# Exploring nanobody mutations against bacteriophage Gp15 protein

Target, bacteriophage Gp15 protein: MMIEKPPASVEVGGIFYEVNTDFRTMVEIENLIVDKSVTEEQRAFAKEIMQYNPDFSFEEACANAKYHEALTLFYKGGIPEDLEGAIEKLVWFYGCGKPGINGNQEKPGKKPLYSYRHDFDYINAGFIQDYKLDLLEVESLHWWKFVSLFSALRDDCKIREIMGYRGADTKGMDKEQRKFVKEMQKRYALPEDELTAEEEELKNKLREALLNGGDVSRILK

Starting nanobody (both chains are numbered sequentially): QVQLVESGGGLVQAGGSLRLSCAASGFTFFVRDMYWYRQAPGKEREWVAAISTSGSRKRYADSVKGRFTISRDNAKNTVYLQMNSLKPEDTAVYYCNVQYSFGFSNLKSYWGQGTQVTVSA

Predicted structure:
Amino acid sequence: MMIEKPPASVEVGGIFYEVNTDFRTMVEIENLIVDKSVTEEQRAFAKEIMQYNPDFSFEEACANAKYHEALTLFYKGGIPEDLEGAIEKLVWFYGCGKPGINGNQEKPGKKPLYSYRHDFDYINAGFIQDYKLDLLEVESLHWWKFVSLFSALRDDCKIREIMGYRGADTKGMDKEQRKFVKEMQKRYALPEDELTAEEEELKNKLREALLNGGDVSRILK
Amino acid sequence: QVQLVESGGGLVQAGGSLRLSCAASGFTFFVRDMYWYRQAPGKEREWVAAISTSGSRKRYADSVKGRFTISRDNAKNTVYLQMNSLKPEDTAVYYCNVQYSFGFSNLKSYWGQGTQVTVSA
């Protein structure tokens, strides 16, 4: 049985669409969706949505602007007219063809163990250490291959150590070990934004749908 | 009503250059990615180039990369395609395209009437 190449296109509604497969595209999409900031273009898009859909809050319209931008990044030509199908294939591709495979969130409701936006230097240092591969200099690297290589980083990579601290359960540790791990958790904590309850709920829904294979079409409604 | 009007096509010898323009109206231009497609006789319409809202990200089909440059002027609601080192296989009707929806169902593609580009050997 031959090993199949990772896909360069997706089928939506019986039509094949070329997609941007480089890991930088998927990293940009994840950063875009989880980033609290709203660009001027996204704000203008959101205001247009609200003009024609007066029941949308500004936060909902901004989330929709972010997902629309993500689709324009993912599809090489144009977005398929079947928008729900287009989103489904983005989520499928992001998850490497398998829901929940990326590993950024080990358990439901837990905070992420890493962030491409905040941890990129540590991630790249791991790739250089283990693979002699500088992610800033590589011409292209398919997202599925990137995910495989990231998941296979050796335990002595700094990013793996940091993820270990972030995910550690300090219950059951002796006093000195708990103190050390708590200090490391504080030192390497991912930044949190101050959000309203509505904004926090929407952000969590968008993140869960993208990262864990949820139904993104309900969020865009 | 979304309107896209292409211009700048014509007959040119191989190795020559043309600059296509697409004037856009009826939608908020600066918040939309813009696209160029082409269709040769007897062939399906194919994607050629795309440009992001600010113009900061540009993408090209492999067949035109290095020869074509997409650009936009958001103040004039216009997108451009600079075509250099033209080949006979670039002969096609060139279409400007935008995808637009007033909601989240039924994203629609809008097309101009096209402009003919003919490259003679």

All structures and binding effects described here are computed estimates that only experiments could confirm.

## Step 1: G103P

Gly103, in the nanobody's CDR3, only grazes the target's Asn53. What does G103P do?

Prediction: Predicted affinity falls sharply, and the starting design remains the running best. No reliable binding pose emerges. Proline restricts the backbone and lacks an amide hydrogen, which this version of the loop may be unable to accommodate.

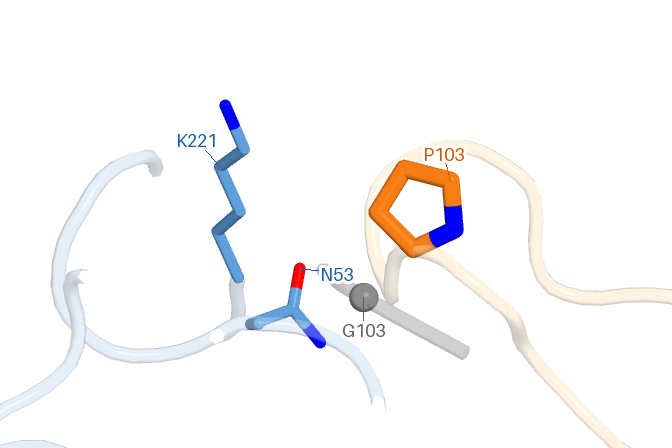
G103P beside target Asn53 and Lys221, with the old side chain in gray, the new one in orange and target residues in blue. These views use one predicted model apiece and draw its polar contacts as dashes; the description keeps to bonds found in a majority of the models.

## Step 2: T53N+S54M

In CDR2, Thr53 and Ser54 both lie at the edge of contact with the target's Glu41. How does T53N+S54M fare?

Prediction: Predicted binding is essentially unchanged, so neither mutation is kept. Both new residues pack against Glu41, and the backbone of Met54 hydrogen-bonds to it. The nanobody's Arg57 gains a salt bridge to target Glu69, while its Val31 leaves target Phe45. The gains and the loss may cancel.

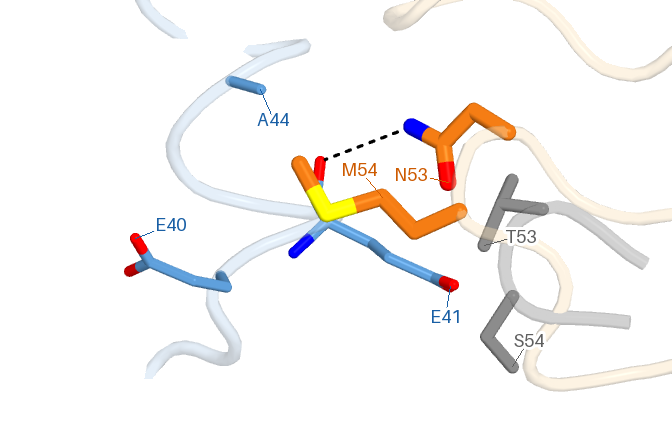
T53N+S54M with target Glu40, Glu41 and Ala44.

## Step 3: F27Y

Phe27, in CDR1, makes no consistent contact with the target. What follows from adding a hydroxyl group through F27Y?

Prediction: The mutation is predicted to improve binding and joins the running best. Tyr27 makes no consistent contact either. Elsewhere, the nanobody's Arg57 pairs with target Glu69, and its Phe102 loses a backbone hydrogen bond to target Asn53. The contacts do not explain the gain, though an indirect effect on CDR1's shape is possible.

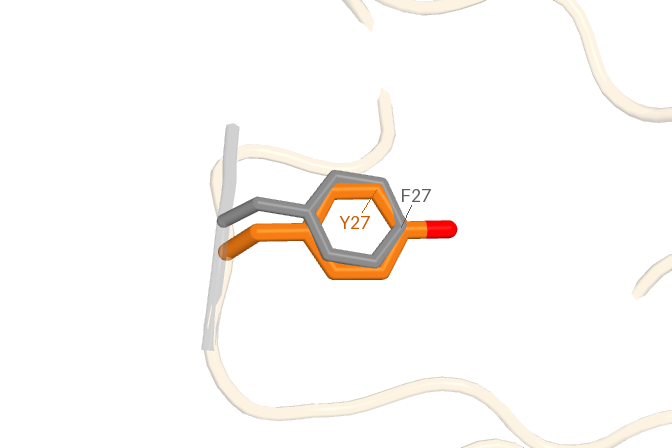
F27Y, with no target residue near enough to be drawn.

## Step 4: F104Q+L107N

In CDR3, Phe104 now rests against the target's Phe45, Asn64, Leu220 and Lys221, and Leu107 against its Ile79 and Leu83. What happens with F104Q+L107N?

Prediction: The pair is strongly disfavored by the calculation and is discarded. The nanobody no longer finds a dependable pose. Polar amides are probably poor substitutes for hydrophobic side chains on these largely nonpolar surfaces, although the two effects cannot be separated.

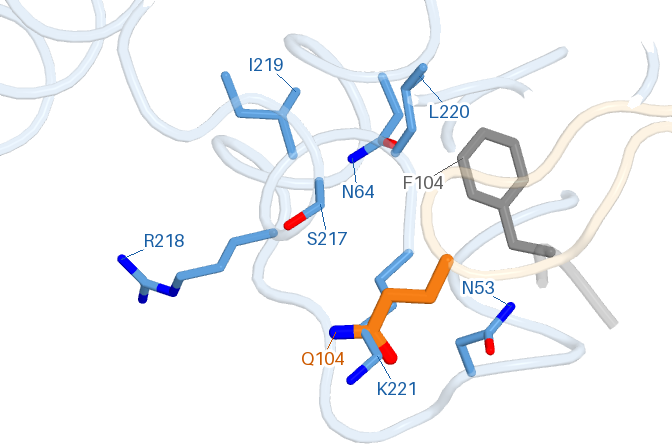
F104Q, laid onto the earlier design's pose, with target residues including Asn64, Leu220 and Lys221.

## Step 5: K108E

Lys108, in CDR3, has no lasting contact with the target. What is the effect of reversing its charge with K108E?

Prediction: Predicted binding is much weaker, so Lys108 stays. Glu108 also lacks lasting contacts, yet the pose shifts. The nanobody's Thr28 loses its hydrogen bond to target Glu48 and its Val31 leaves target Ala44, while its Phe102 regains the bond to target Asn53. One possible cause is repulsion from this glutamate-rich face of the target, where Glu81 lies nearby.

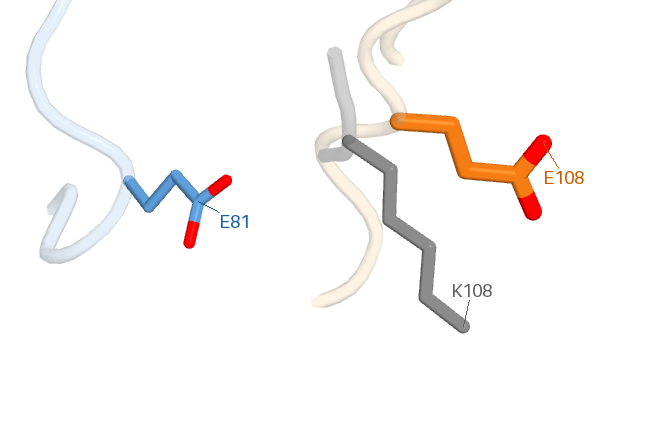
K108E and target Glu81.

## Step 6: F30R+D33W

In CDR1, Phe30 only brushes the target's Ala44, and Asp33 sits against its Thr72. How does F30R+D33W compare with the running best?

Prediction: Predicted affinity rises, and both mutations are carried forward. Trp33 covers target Thr72 and Leu73, while Arg30 lightly touches target Glu41 and Ala44. The nanobody's Thr28 adds a backbone hydrogen bond to target Glu48, and its Tyr37 switches from target Gly78 to Gly77, although the Arg57 salt bridge is lost. The indole's broad surface may help, as may a more positive charge facing an acidic target, but neither mutation is tested alone.

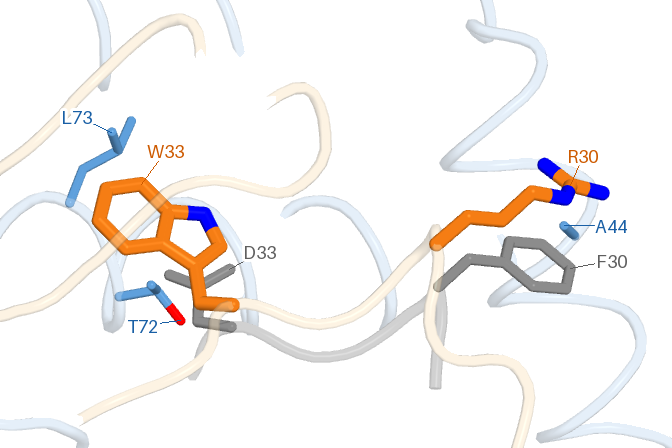
F30R+D33W with target Ala44, Thr72 and Leu73.

## Step 7: T28A+W33G

In CDR1, Thr28 hydrogen-bonds to the target's Glu48 through both side chain and backbone, and Trp33 lies on its Thr72 and Leu73. What does T28A+W33G do?

Prediction: This variant is far inferior by the score, and the running best stands. Ala28 scarcely reaches Glu48, Gly33 holds no contact, and the pose moves. Some contacts form elsewhere, but the nanobody's Tyr35 leaves target Gly77 and its Phe104 leaves target Tyr67. Removing a hydrogen-bonding hydroxyl and a large ring together probably loosens CDR1's hold, with the share of each unknown.

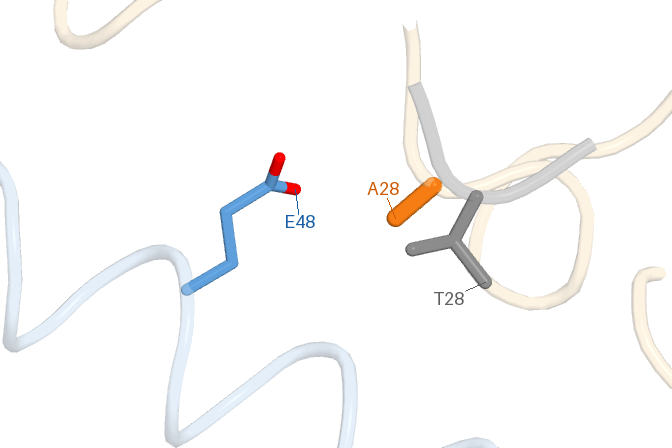
T28A and target Glu48.

## Step 8: Y100F

Tyr100, in CDR3, packs against the target's Glu48. What happens when Y100F removes its hydroxyl group?

Prediction: The calculation favors the mutation, which enters the running best. Phe100 keeps the contact with Glu48 and adds target Tyr52. Nearby, the backbones of the nanobody's Ser101 and Gly103 hydrogen-bond to target Asn64, and its Phe102 meets target Ile49. Phe102 gives up its bond to target Asn53, and Phe104 its contact with target Leu83. The less polar ring appears to let CDR3 settle more snugly against the target's helices.

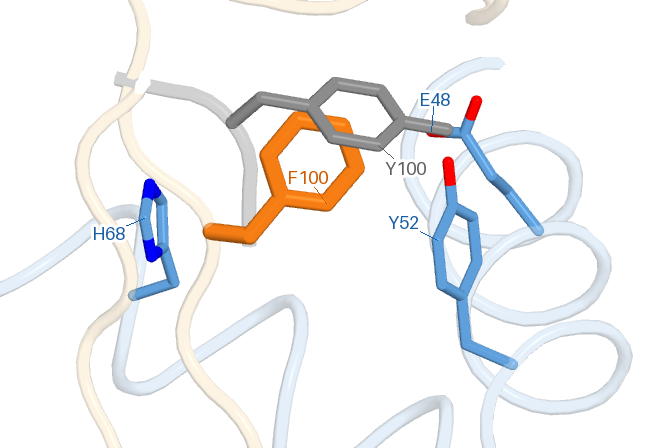
Y100F with target Glu48, Tyr52 and His68.

## Step 9: Y35Q

Tyr35, in CDR1, lies across Gly77 and Gly78 in a loop of the target. How does Y35Q affect the complex?

Prediction: It is predicted to impair binding severely and is dropped. Gln35 hardly touches the two glycines. The nanobody's Phe100 also loses target Tyr52, its Ser101 the bond to target Asn64, and its Arg30 a salt bridge to target Glu40. Glycines leave the backbone exposed, and a flat ring probably covers it better than a flexible amide can.

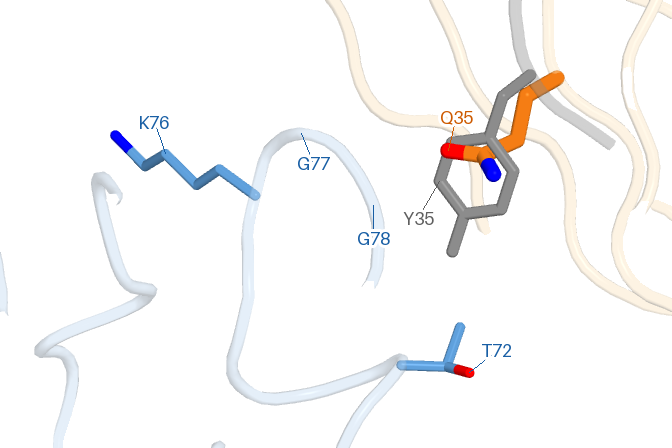
Y35Q with target Thr72, Lys76, Gly77 and Gly78.

## Step 10: F100L+F104L

In CDR3, Phe100 contacts the target's Glu48 and Tyr52, while Phe104 nestles among its Tyr67, Ile87, Leu206, Ile219 and Leu220. What is the result of F100L+F104L?

Prediction: Predicted binding is weaker, and both phenylalanines stay. Leu100 has no steady partner. Leu104 makes a backbone hydrogen bond to target Asn64 but retains only Tyr67 and Leu220 of the former cluster. Leucine is hydrophobic too, so the loss suggests that ring size and shape matter at one or both positions.

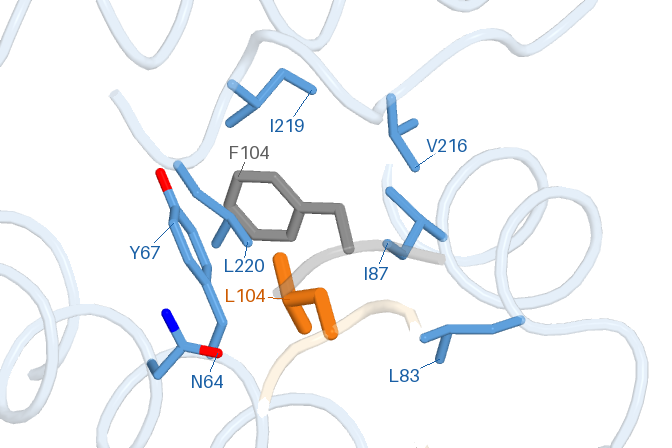
F104L with target residues including Asn64, Tyr67, Ile87, Ile219 and Leu220.

## Step 11: T53R

Thr53, in CDR2, now hydrogen-bonds to the target's Glu41. What does the longer, positive side chain of T53R bring?

Prediction: Predicted affinity holds about level, and Thr53 is retained. Arg53 packs against Glu41 and forms a salt bridge with target Glu69. The new ion pair may simply make up for the lost hydrogen bond.

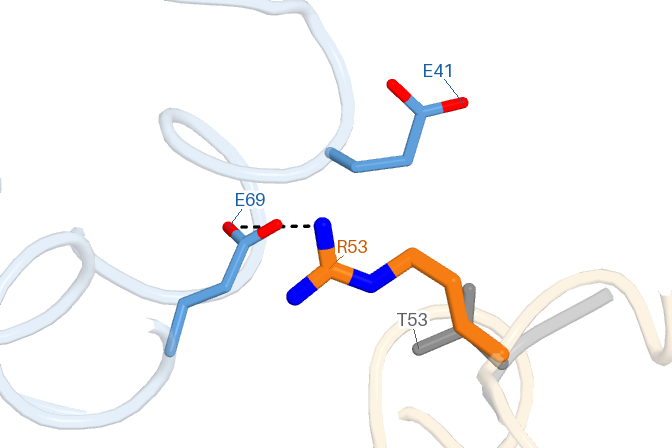
T53R with target Glu41 and Glu69.

## Step 12: R30N

Arg30, in CDR1, forms a salt bridge with the target's Glu40 in the running best. How does R30N fare?

Prediction: The calculation shows no clear preference, so Arg30 remains. Asn30 loses the bridge and only skims target Glu41. The ion pair seems to contribute little, which hints that Trp33 matters more in step 6, without proving it.

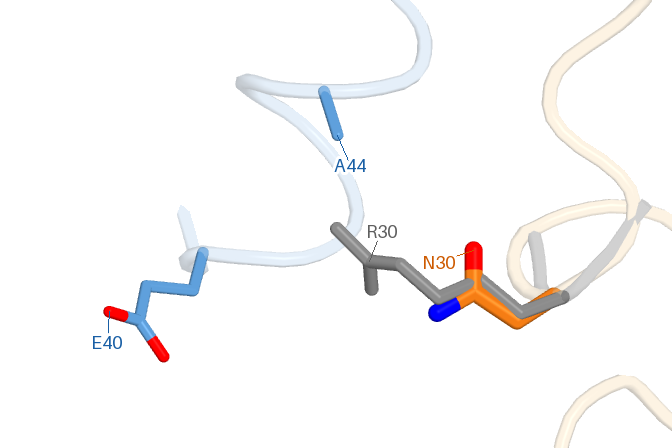
R30N with target Glu40 and Ala44.

## Step 13: G103P

The backbone of Gly103, in CDR3, now hydrogen-bonds to the target's Asn64. What does G103P do in this setting?

Prediction: Predicted binding stays about the same, and the mutation is not adopted. Pro103 trades the hydrogen bond for packing against target Phe56 and Asn64, while the nanobody's Phe104 loses target Tyr67, Ile87 and Ile219. The contrast with step 1 suggests that tolerance for proline depends on the rest of the design, perhaps because CDR3 now sits differently.

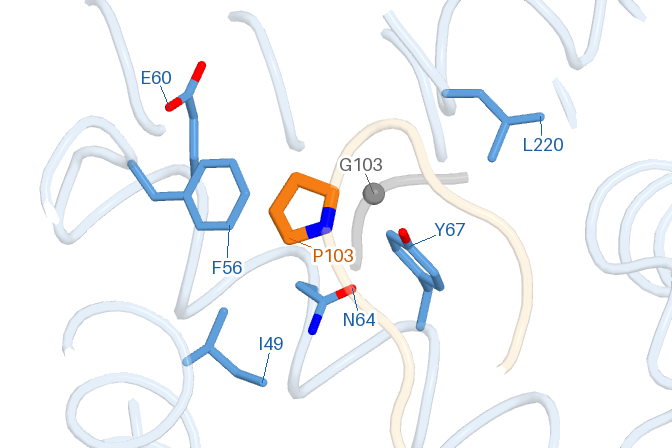
G103P with target residues including Phe56, Asn64 and Tyr67.

## Step 14: G103V

With no side chain, the nanobody's Gly103 meets the target's Asn64 through its backbone. What happens when G103V adds a branched one?

Prediction: The variant is neither superior nor inferior by the score, so glycine stays. Val103 preserves the hydrogen bond and packs against target Asn64 and Tyr67. There appears to be room for a small side chain, but little reward for it.

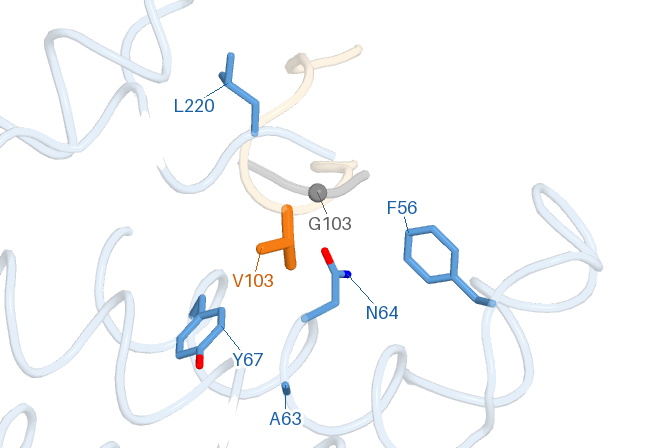
G103V with target residues including Phe56, Asn64 and Tyr67.

## Step 15: R32A

Arg32, in CDR1, lies against the target's Phe45 and forms a salt bridge with its Glu48. What is the effect of R32A?

Prediction: Predicted affinity hardly moves, and the running best is unchanged. Ala32 makes no steady contact, but other nanobody residues rearrange. Val31 moves from target Glu41 to Ala44 and Glu48, and Phe100 from target Tyr52 to Phe45, while Arg30 loses its salt bridge. This repacking may compensate for the missing arginine.

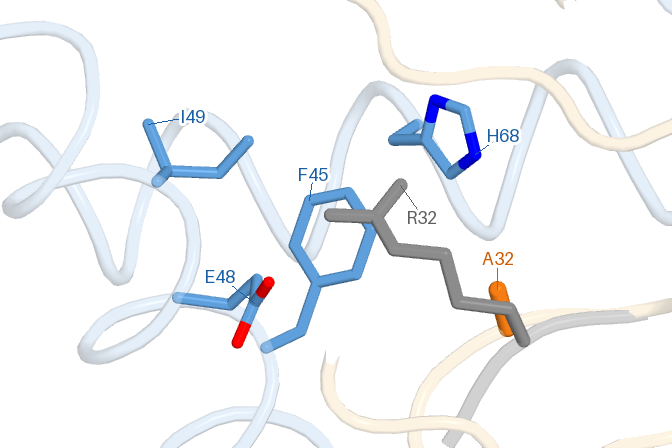
R32A with target Phe45, Glu48, Ile49 and His68.

## What the predictions favor against Gp15

The best design overall carries F27Y+F30R+D33W+Y100F. Its predicted binding is much stronger than that of the starting nanobody, and its interface is modelled with confidence.

Final nanobody: QVQLVESGGGLVQAGGSLRLSCAASGYTFRVRWMYWYRQAPGKEREWVAAISTSGSRKRYADSVKGRFTISRDNAKNTVYLQMNSLKPEDTAVYYCNVQFSFGFSNLKSYWGQGTQVTVSA

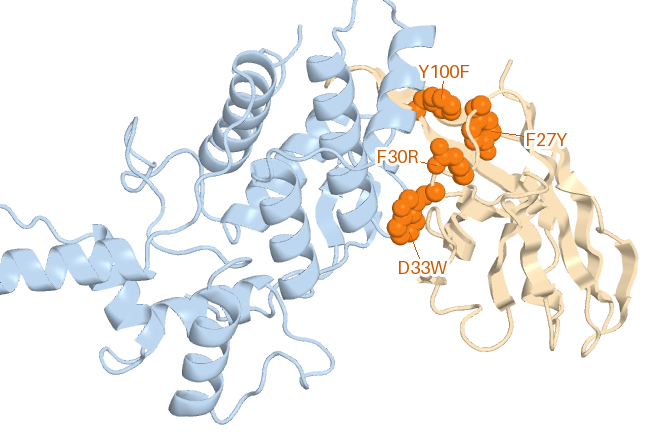
The final complex, with the target in pale blue, the nanobody in pale orange and the side chains that differ from the start as orange spheres.

The predictions chiefly favor aromatic side chains on the nanobody. Single mutations support Tyr35 over the target's Gly77 and Gly78, and Phe100 against its Glu48 and Tyr52. They also support Tyr27, for reasons the contacts leave unclear.

Paired mutations give less direct support to Phe104 in the target's hydrophobic cluster around Tyr67, Ile87 and Leu220, and to Leu107 on its Ile79 and Leu83. The same holds for Trp33 on target Thr72 and for Thr28 as a hydrogen-bond partner of target Glu48.

Individual salt bridges appear less important: removing one at nanobody position 30 or 32, or adding one at 53, changes predicted binding little. Position 103 accepts glycine, valine or proline in the final design, although proline is strongly disfavored in the starting one.

The calculations argue against shrinking the contacting aromatic rings, replacing hydrophobic contacts with polar amides, and placing glutamate at nanobody position 108, even though that position has no steady contact with the target.